The target is a bacterial (S)-ureidoglycine aminohydrolase cupin domain-containing protein.

Target sequence: MTHFPGASERSFPSMEVEGCNAWLGDVAASDDPDKTIVSGFFRMEKSDKPLVYDYTYHEMKCIFAGGFTITDETGQSVEARPGDVFYFPAGSQITFETDDFGVGFFCGQRREGEG

Starting minibinder sequence: QPSPFQEYDQAKKEGREPDPLFVKAFEAFEAAKEKAFKRILKKYKGNKKKGSRKIRKAIQRLFREFKEAYRKAKAAQ

All structures and binding effects described here are computed predictions, not laboratory measurements.

What does I55F/K67Q, in the binder's third helix, do to the starting design?

Result: The mutant is predicted to destabilize the complex, and the start remains the running best. I55 only grazes target G113 and E114, while K67 forms a salt bridge with target D54, which neutral glutamine cannot do. The mutant has no reliably modelled placement, so its contacts cannot show which mutation matters.

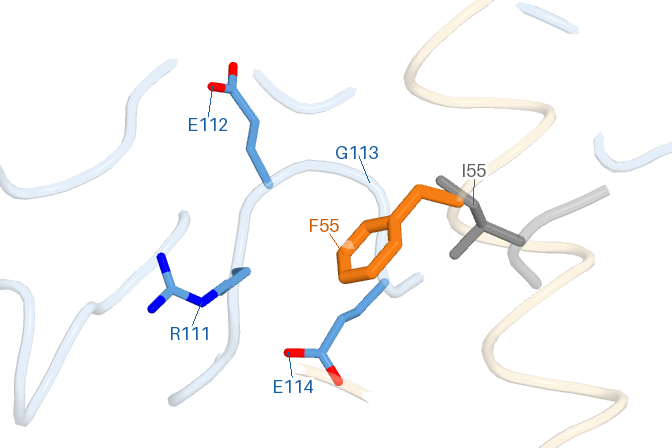
I55F near target R111 to E114, with the old side chain gray, the new one orange and the target's residues blue. These views use one predicted model apiece and draw its polar contacts as dashes; some don't hold up in repeat predictions, and the text doesn't count them.

How does K57Y/Q60K, in the same helix, compare?

Result: The modelled interaction gets weaker, and the start is kept. K57 has little contact with target E16, but Q60 lies against target Y53 and D54 and hydrogen-bonds to the D54 backbone. Disturbing that fit may be the cost, though the mutant's position is too uncertain to tell.

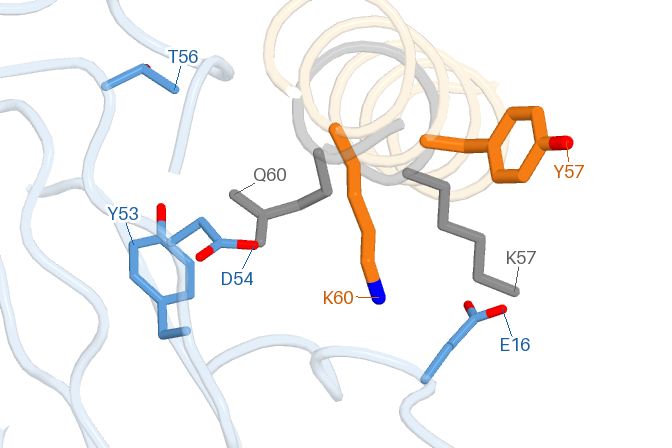
Q60K and K57Y with target E16, Y53, D54 and T56.

What happens when R53V puts a small branched residue in the third helix?

Result: This mutation is predicted to stabilize the complex greatly, and it becomes the running best. R53 both touches target E16 and forms a salt bridge with it. Valine keeps the touch without the charge pairing, and binder K57 gains a hydrogen bond to the E16 backbone. A compact side chain may let the helix settle against this loop, which could be worth more than an exposed salt bridge.

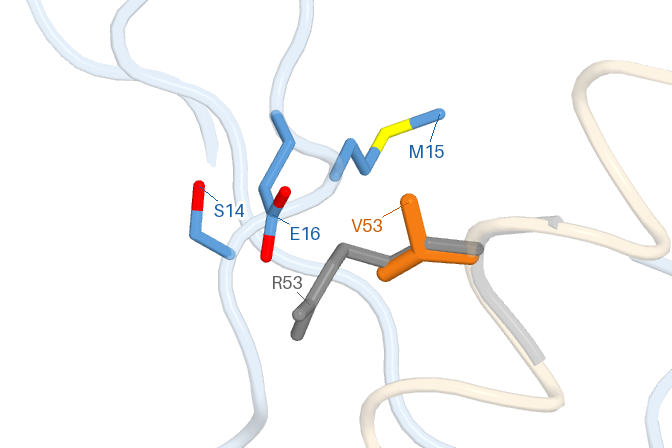
R53V beside target S14, M15 and E16.

How does the running best respond to F5L/Q6M/F63Y, spanning the first and third helices?

Result: The modelled interaction gets stronger, and all three mutations are carried forward. L5 covers target A90 and G91 as F5 did. Q6 had no steady partner, whereas M6 rests against target P89, G91 and S92, small or nonpolar residues that plausibly suit a flexible hydrophobic chain. Y63 stays on target D54 and T56 but leaves G91, whose backbone now hydrogen-bonds to binder S3. Binder F29 and I59 loosen from target T56. The gain belongs to the set as a whole.

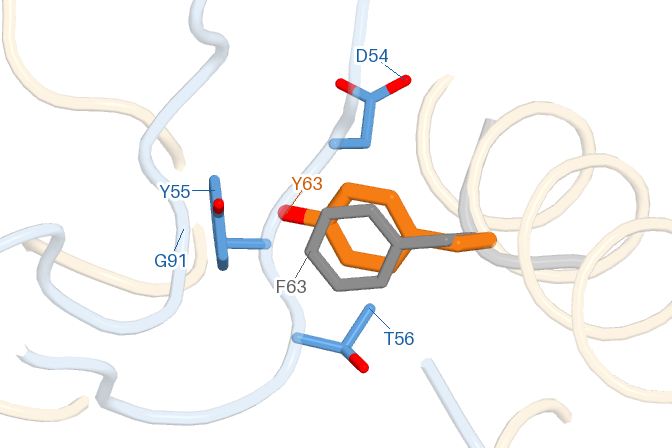
F63Y with target D54, Y55, T56 and G91.

What about E34P/V53S, in the second and third helices?

Result: The pair is predicted to be very damaging and is dropped. P34 gives up the salt bridge from E34 to target R111, and proline also tends to break helices. S53 still touches target E16 and adds a hydrogen bond to it, while binder K48 gains a salt bridge with target E112. These additions apparently do not compensate, though neither mutation is tested alone.

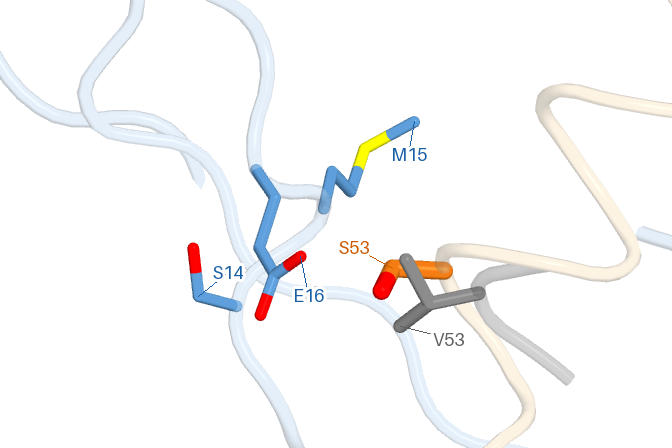
V53S beside target S14, M15 and E16.

What follows from S3L/L41A/V53R?

Result: The modelled interaction gets much weaker, so the running best stands. L3, in the binder's opening loop, touches target G91 and S92 but lacks serine's hydrogen bond to the G91 backbone, and binder M6 slips off G91. Position 41 has no steady target contact either way. R53 restores the salt bridge with target E16, but arginine has already fared far worse than valine here, so it probably contributes to the loss.

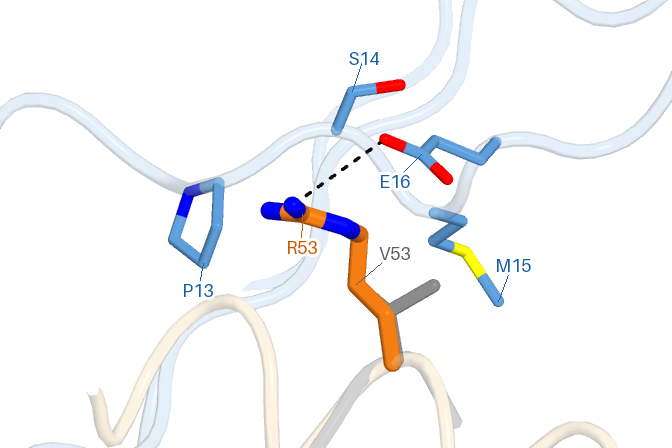
V53R with target P13 to E16.

Does I55V, which shortens a third-helix side chain, change anything?

Result: It is predicted to be tolerated, with no clear gain, and is not adopted. I55 by now sits against target E114, while valine only brushes G113 and E114. Close contact here seems to count for little.

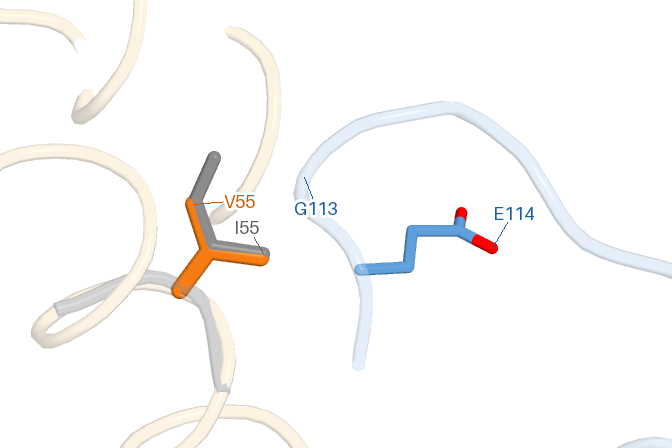
I55V near target G113 and E114.

And what does V53I, which lengthens one, do?

Result: The modelled interaction is essentially unchanged, and V53 stays. Isoleucine meets target E16 just as valine does, suggesting that either branched hydrophobic residue suits this spot.

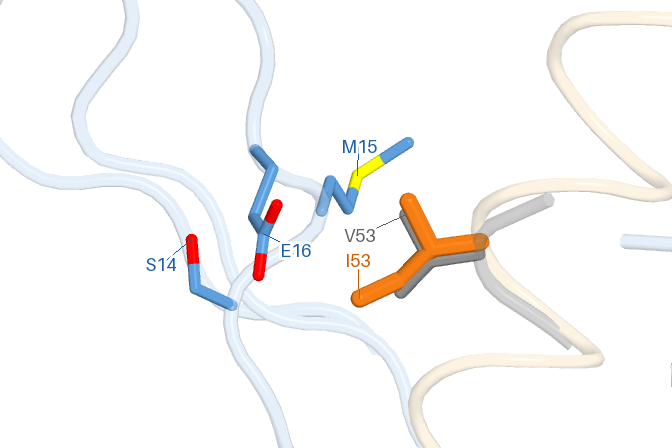
V53I beside target S14, M15 and E16.

How does F29H/K33S/E34L, all in the second helix, fare?

Result: It is predicted to destabilize the complex severely and is set aside. H29 loses the faint contact of F29 with target T56. S33 removes a positive charge near target R111, which should relieve repulsion, but L34 trades the salt bridge with R111 for a glancing touch. That lost charge pair is a likely cause, although it is not isolated.

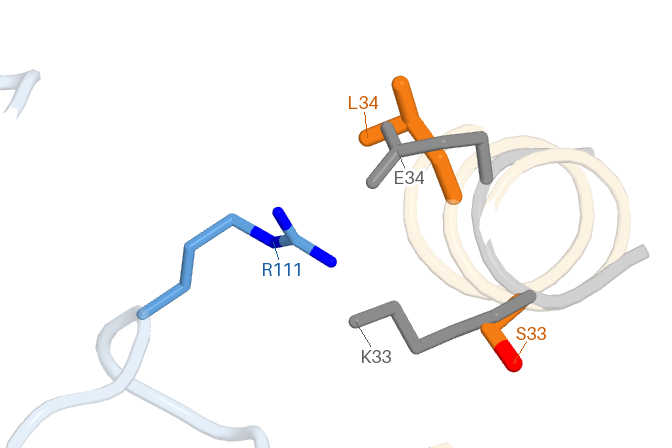
E34L and K33S near target R111.

What is the effect of S3Y/R56I, in the opening loop and third helix?

Result: The modelled interaction weakens, leaving the running best in place. Y3 has no steady contact, so the hydrogen bond to target G91 disappears. R56 reaches target M15, Y53 and G115 and hydrogen-bonds to the M15 backbone, whereas the shorter, nonpolar I56 retains only G115. Binder S52 gains a hydrogen bond to the backbone of target G113, but either loss could outweigh it.

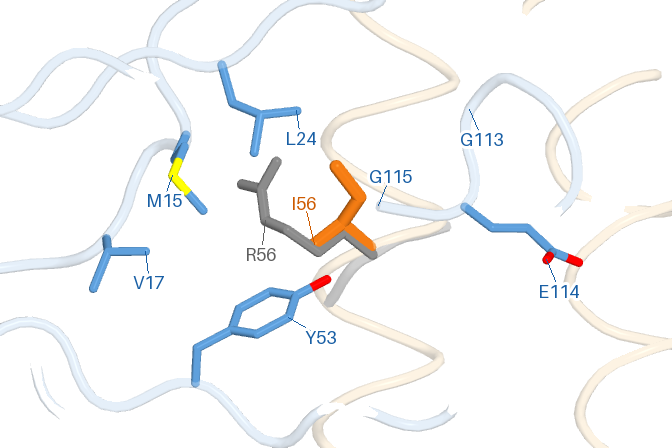
R56I among target M15, V17, L24, Y53 and G113 to G115.

Where does Q1E/L5F, near the binder's N-terminus, lead?

Result: A large destabilization is predicted, and neither mutation is kept. E1 loses the slight contact of Q1 with target E73 and could be repelled by that acid. F5 still covers target A90 and G91 and adds T56. However, binder S3 shifts its hydrogen bond from the G91 backbone to that of A90, and binder M6 leaves target G91 and S92. The larger ring may displace its neighbors.

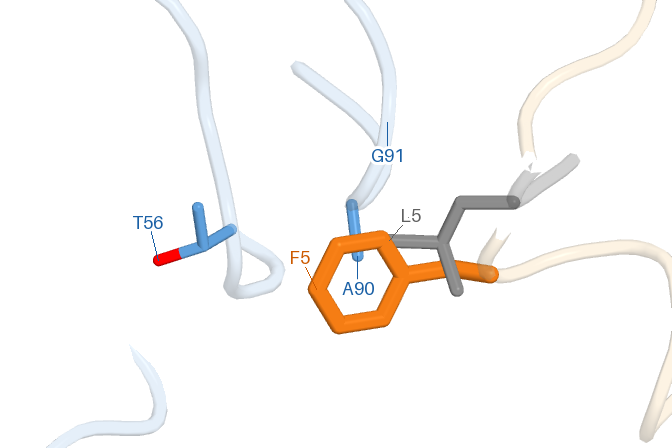
L5F with target T56, A90 and G91.

What does the model make of S3T/K49E?

Result: The pair is predicted to be advantageous and becomes the running best. T3 preserves the hydrogen bond to the backbone of target G91 and also reaches target E73, plausibly through its extra methyl group. E49 rests on target P13 just as K49 did, so the contacts reveal no role for the charge reversal. The credit cannot be divided between the two.

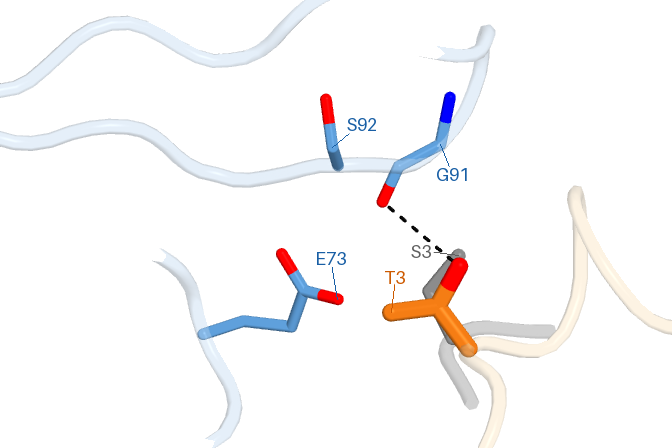
S3T with target E73, G91 and S92.

What happens when L5G removes a side chain from the first helix?

Result: The modelled interaction becomes far weaker, and L5 is retained. Leucine covers target A90 and G91, while glycine scarcely reaches A90. Binder T3 also loses its hold on target E73 and G91, hydrogen bond included. Leucine therefore seems to position the neighboring loop, and glycine's flexibility may loosen the helix too.

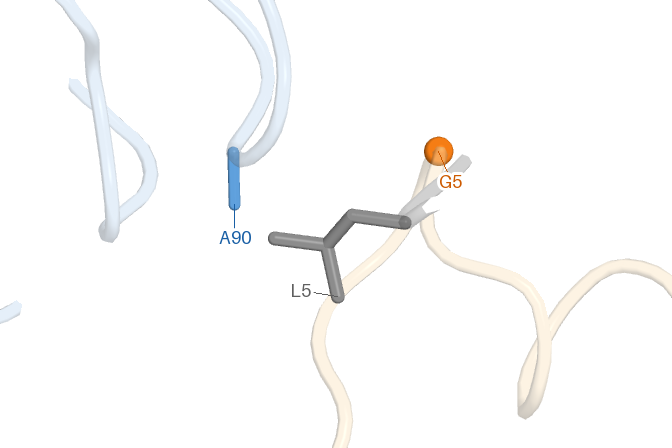
L5G near target A90, with the old binder laid onto the new pose.

How does T3N/Q60W compare with the running best?

Result: It is predicted to be strongly damaging and is discarded. N3 still touches target G91 but hydrogen-bonds to the A90 backbone instead and no longer reaches E73. W60 keeps the contact with target Y53 and the hydrogen bond to the D54 backbone, yet no longer nestles against D54. Binder M6 and K57 lose contacts too, so the new shapes may shift the fit across the interface.

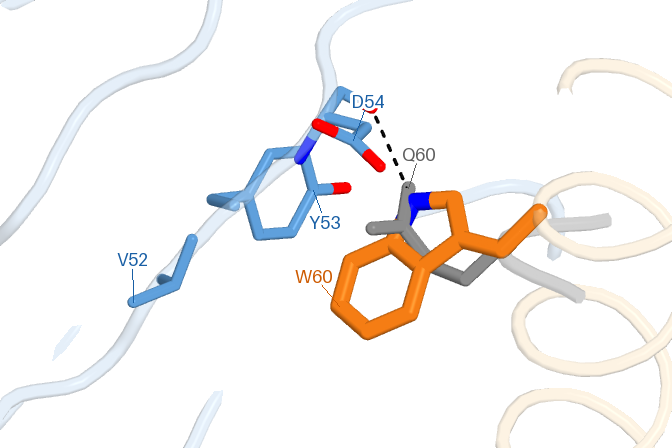
Q60W with target V52, Y53 and D54.

What comes of F37Y, which adds a hydroxyl in the second helix?

Result: The predicted effect is neutral, so F37 stays. Both rings lie against target R111 and E114, and tyrosine adds a hydrogen bond to the backbone of target E112. That bond may merely replace one the hydroxyl would make with water.

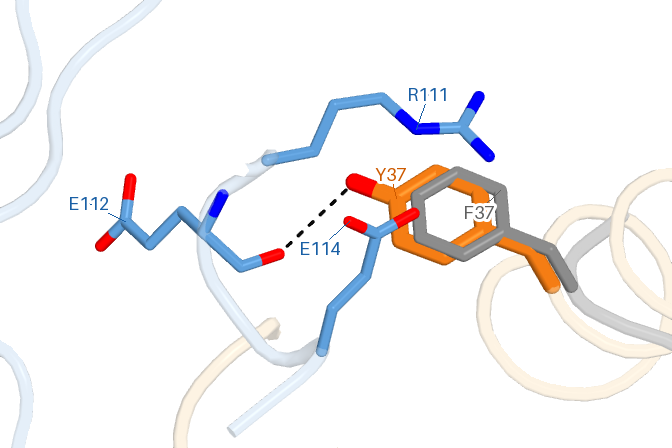
F37Y with target R111, E112 and E114.

What does L5D/E49W do in the first and third helices?

Result: This mutant is predicted to destabilize the complex sharply and is not carried forward. W49 touches target P13 as E49 does. D5, like glycine, hardly meets target A90, and binder T3 again loses target E73 and its hydrogen bond to G91, while binder M6 leaves G91. The resemblance to L5G points to position 5, where a short, charged residue is a poor substitute for a hydrophobic one.

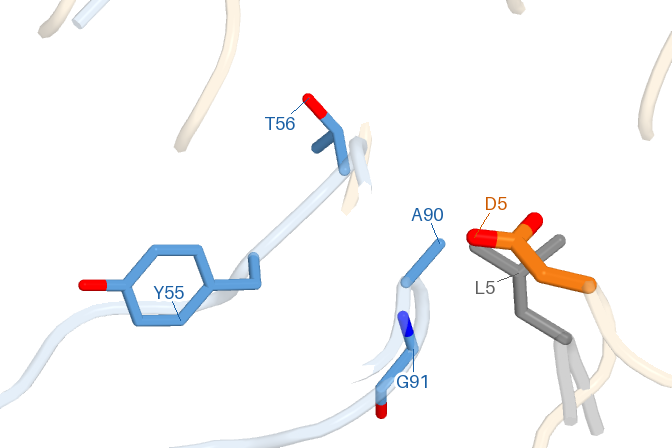
L5D with target Y55, T56, A90 and G91.

How does E34S/Y63L turn out?

Result: The modelled interaction gets much weaker, and the running best is unchanged. S34 cannot maintain the salt bridge with target R111. L63 keeps target D54 but loses T56, which the tyrosine ring also covered, and binder K57 loses its hydrogen bond to the backbone of target E16. A new salt bridge from binder K33 to target E114 does not make up the difference, and either mutation may be responsible.

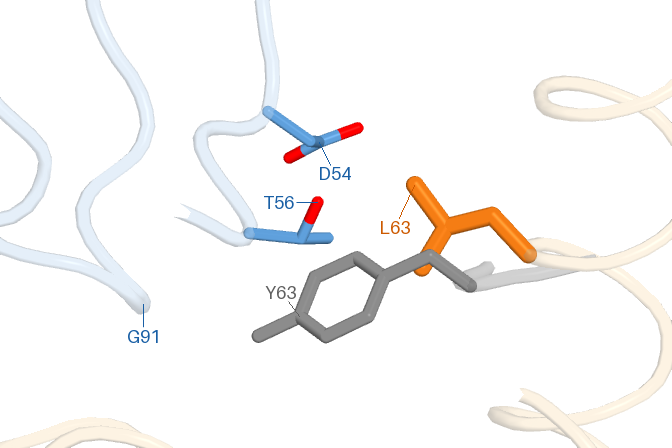
Y63L with target D54, T56 and G91.

The overall best carries S3T/F5L/Q6M/K49E/R53V/F63Y. It is predicted to bind far better than the start, with a confidently modelled interface.

Final sequence: QPTPLMEYDQAKKEGREPDPLFVKAFEAFEAAKEKAFKRILKKYKGNKEKGSVKIRKAIQRLYREFKEAYRKAKAAQ

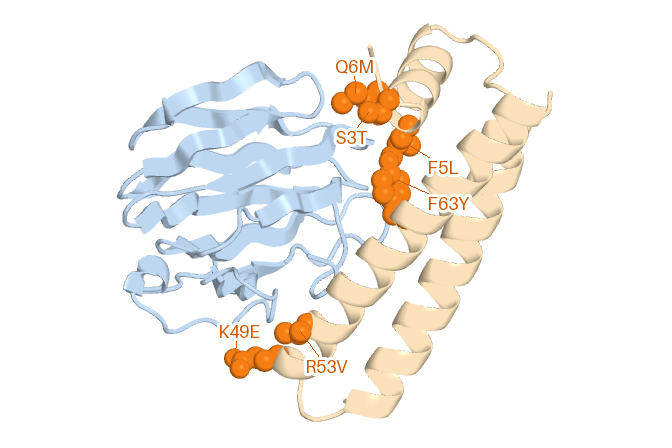
The final complex, with the target pale blue, the binder pale orange and the side chains that differ from the start as orange spheres.

Against this target, the predictions most clearly favor valine or isoleucine at binder position 53, beside target E16, and leucine at position 5, over target A90 and G91. Combined mutations also support methionine at 6 and a small hydroxyl residue, threonine or serine, at 3 to hydrogen-bond with the G91 backbone.

With less certainty, they favor keeping E34 paired with target R111, R56 reaching the backbone of target M15, Q60 against target Y53 and D54, and an aromatic ring at 63 over target D54 and T56. Binder R64 and K67 supply positive charges for D54. Position 37 accepts phenylalanine or tyrosine, and 55 accepts isoleucine or valine.

The predictions argue against arginine at 53, glycine or aspartate at 5, and probably bulky residues at 3 or loss of the acid at 34. An added salt bridge or hydrogen bond does not by itself guarantee stronger modelled binding.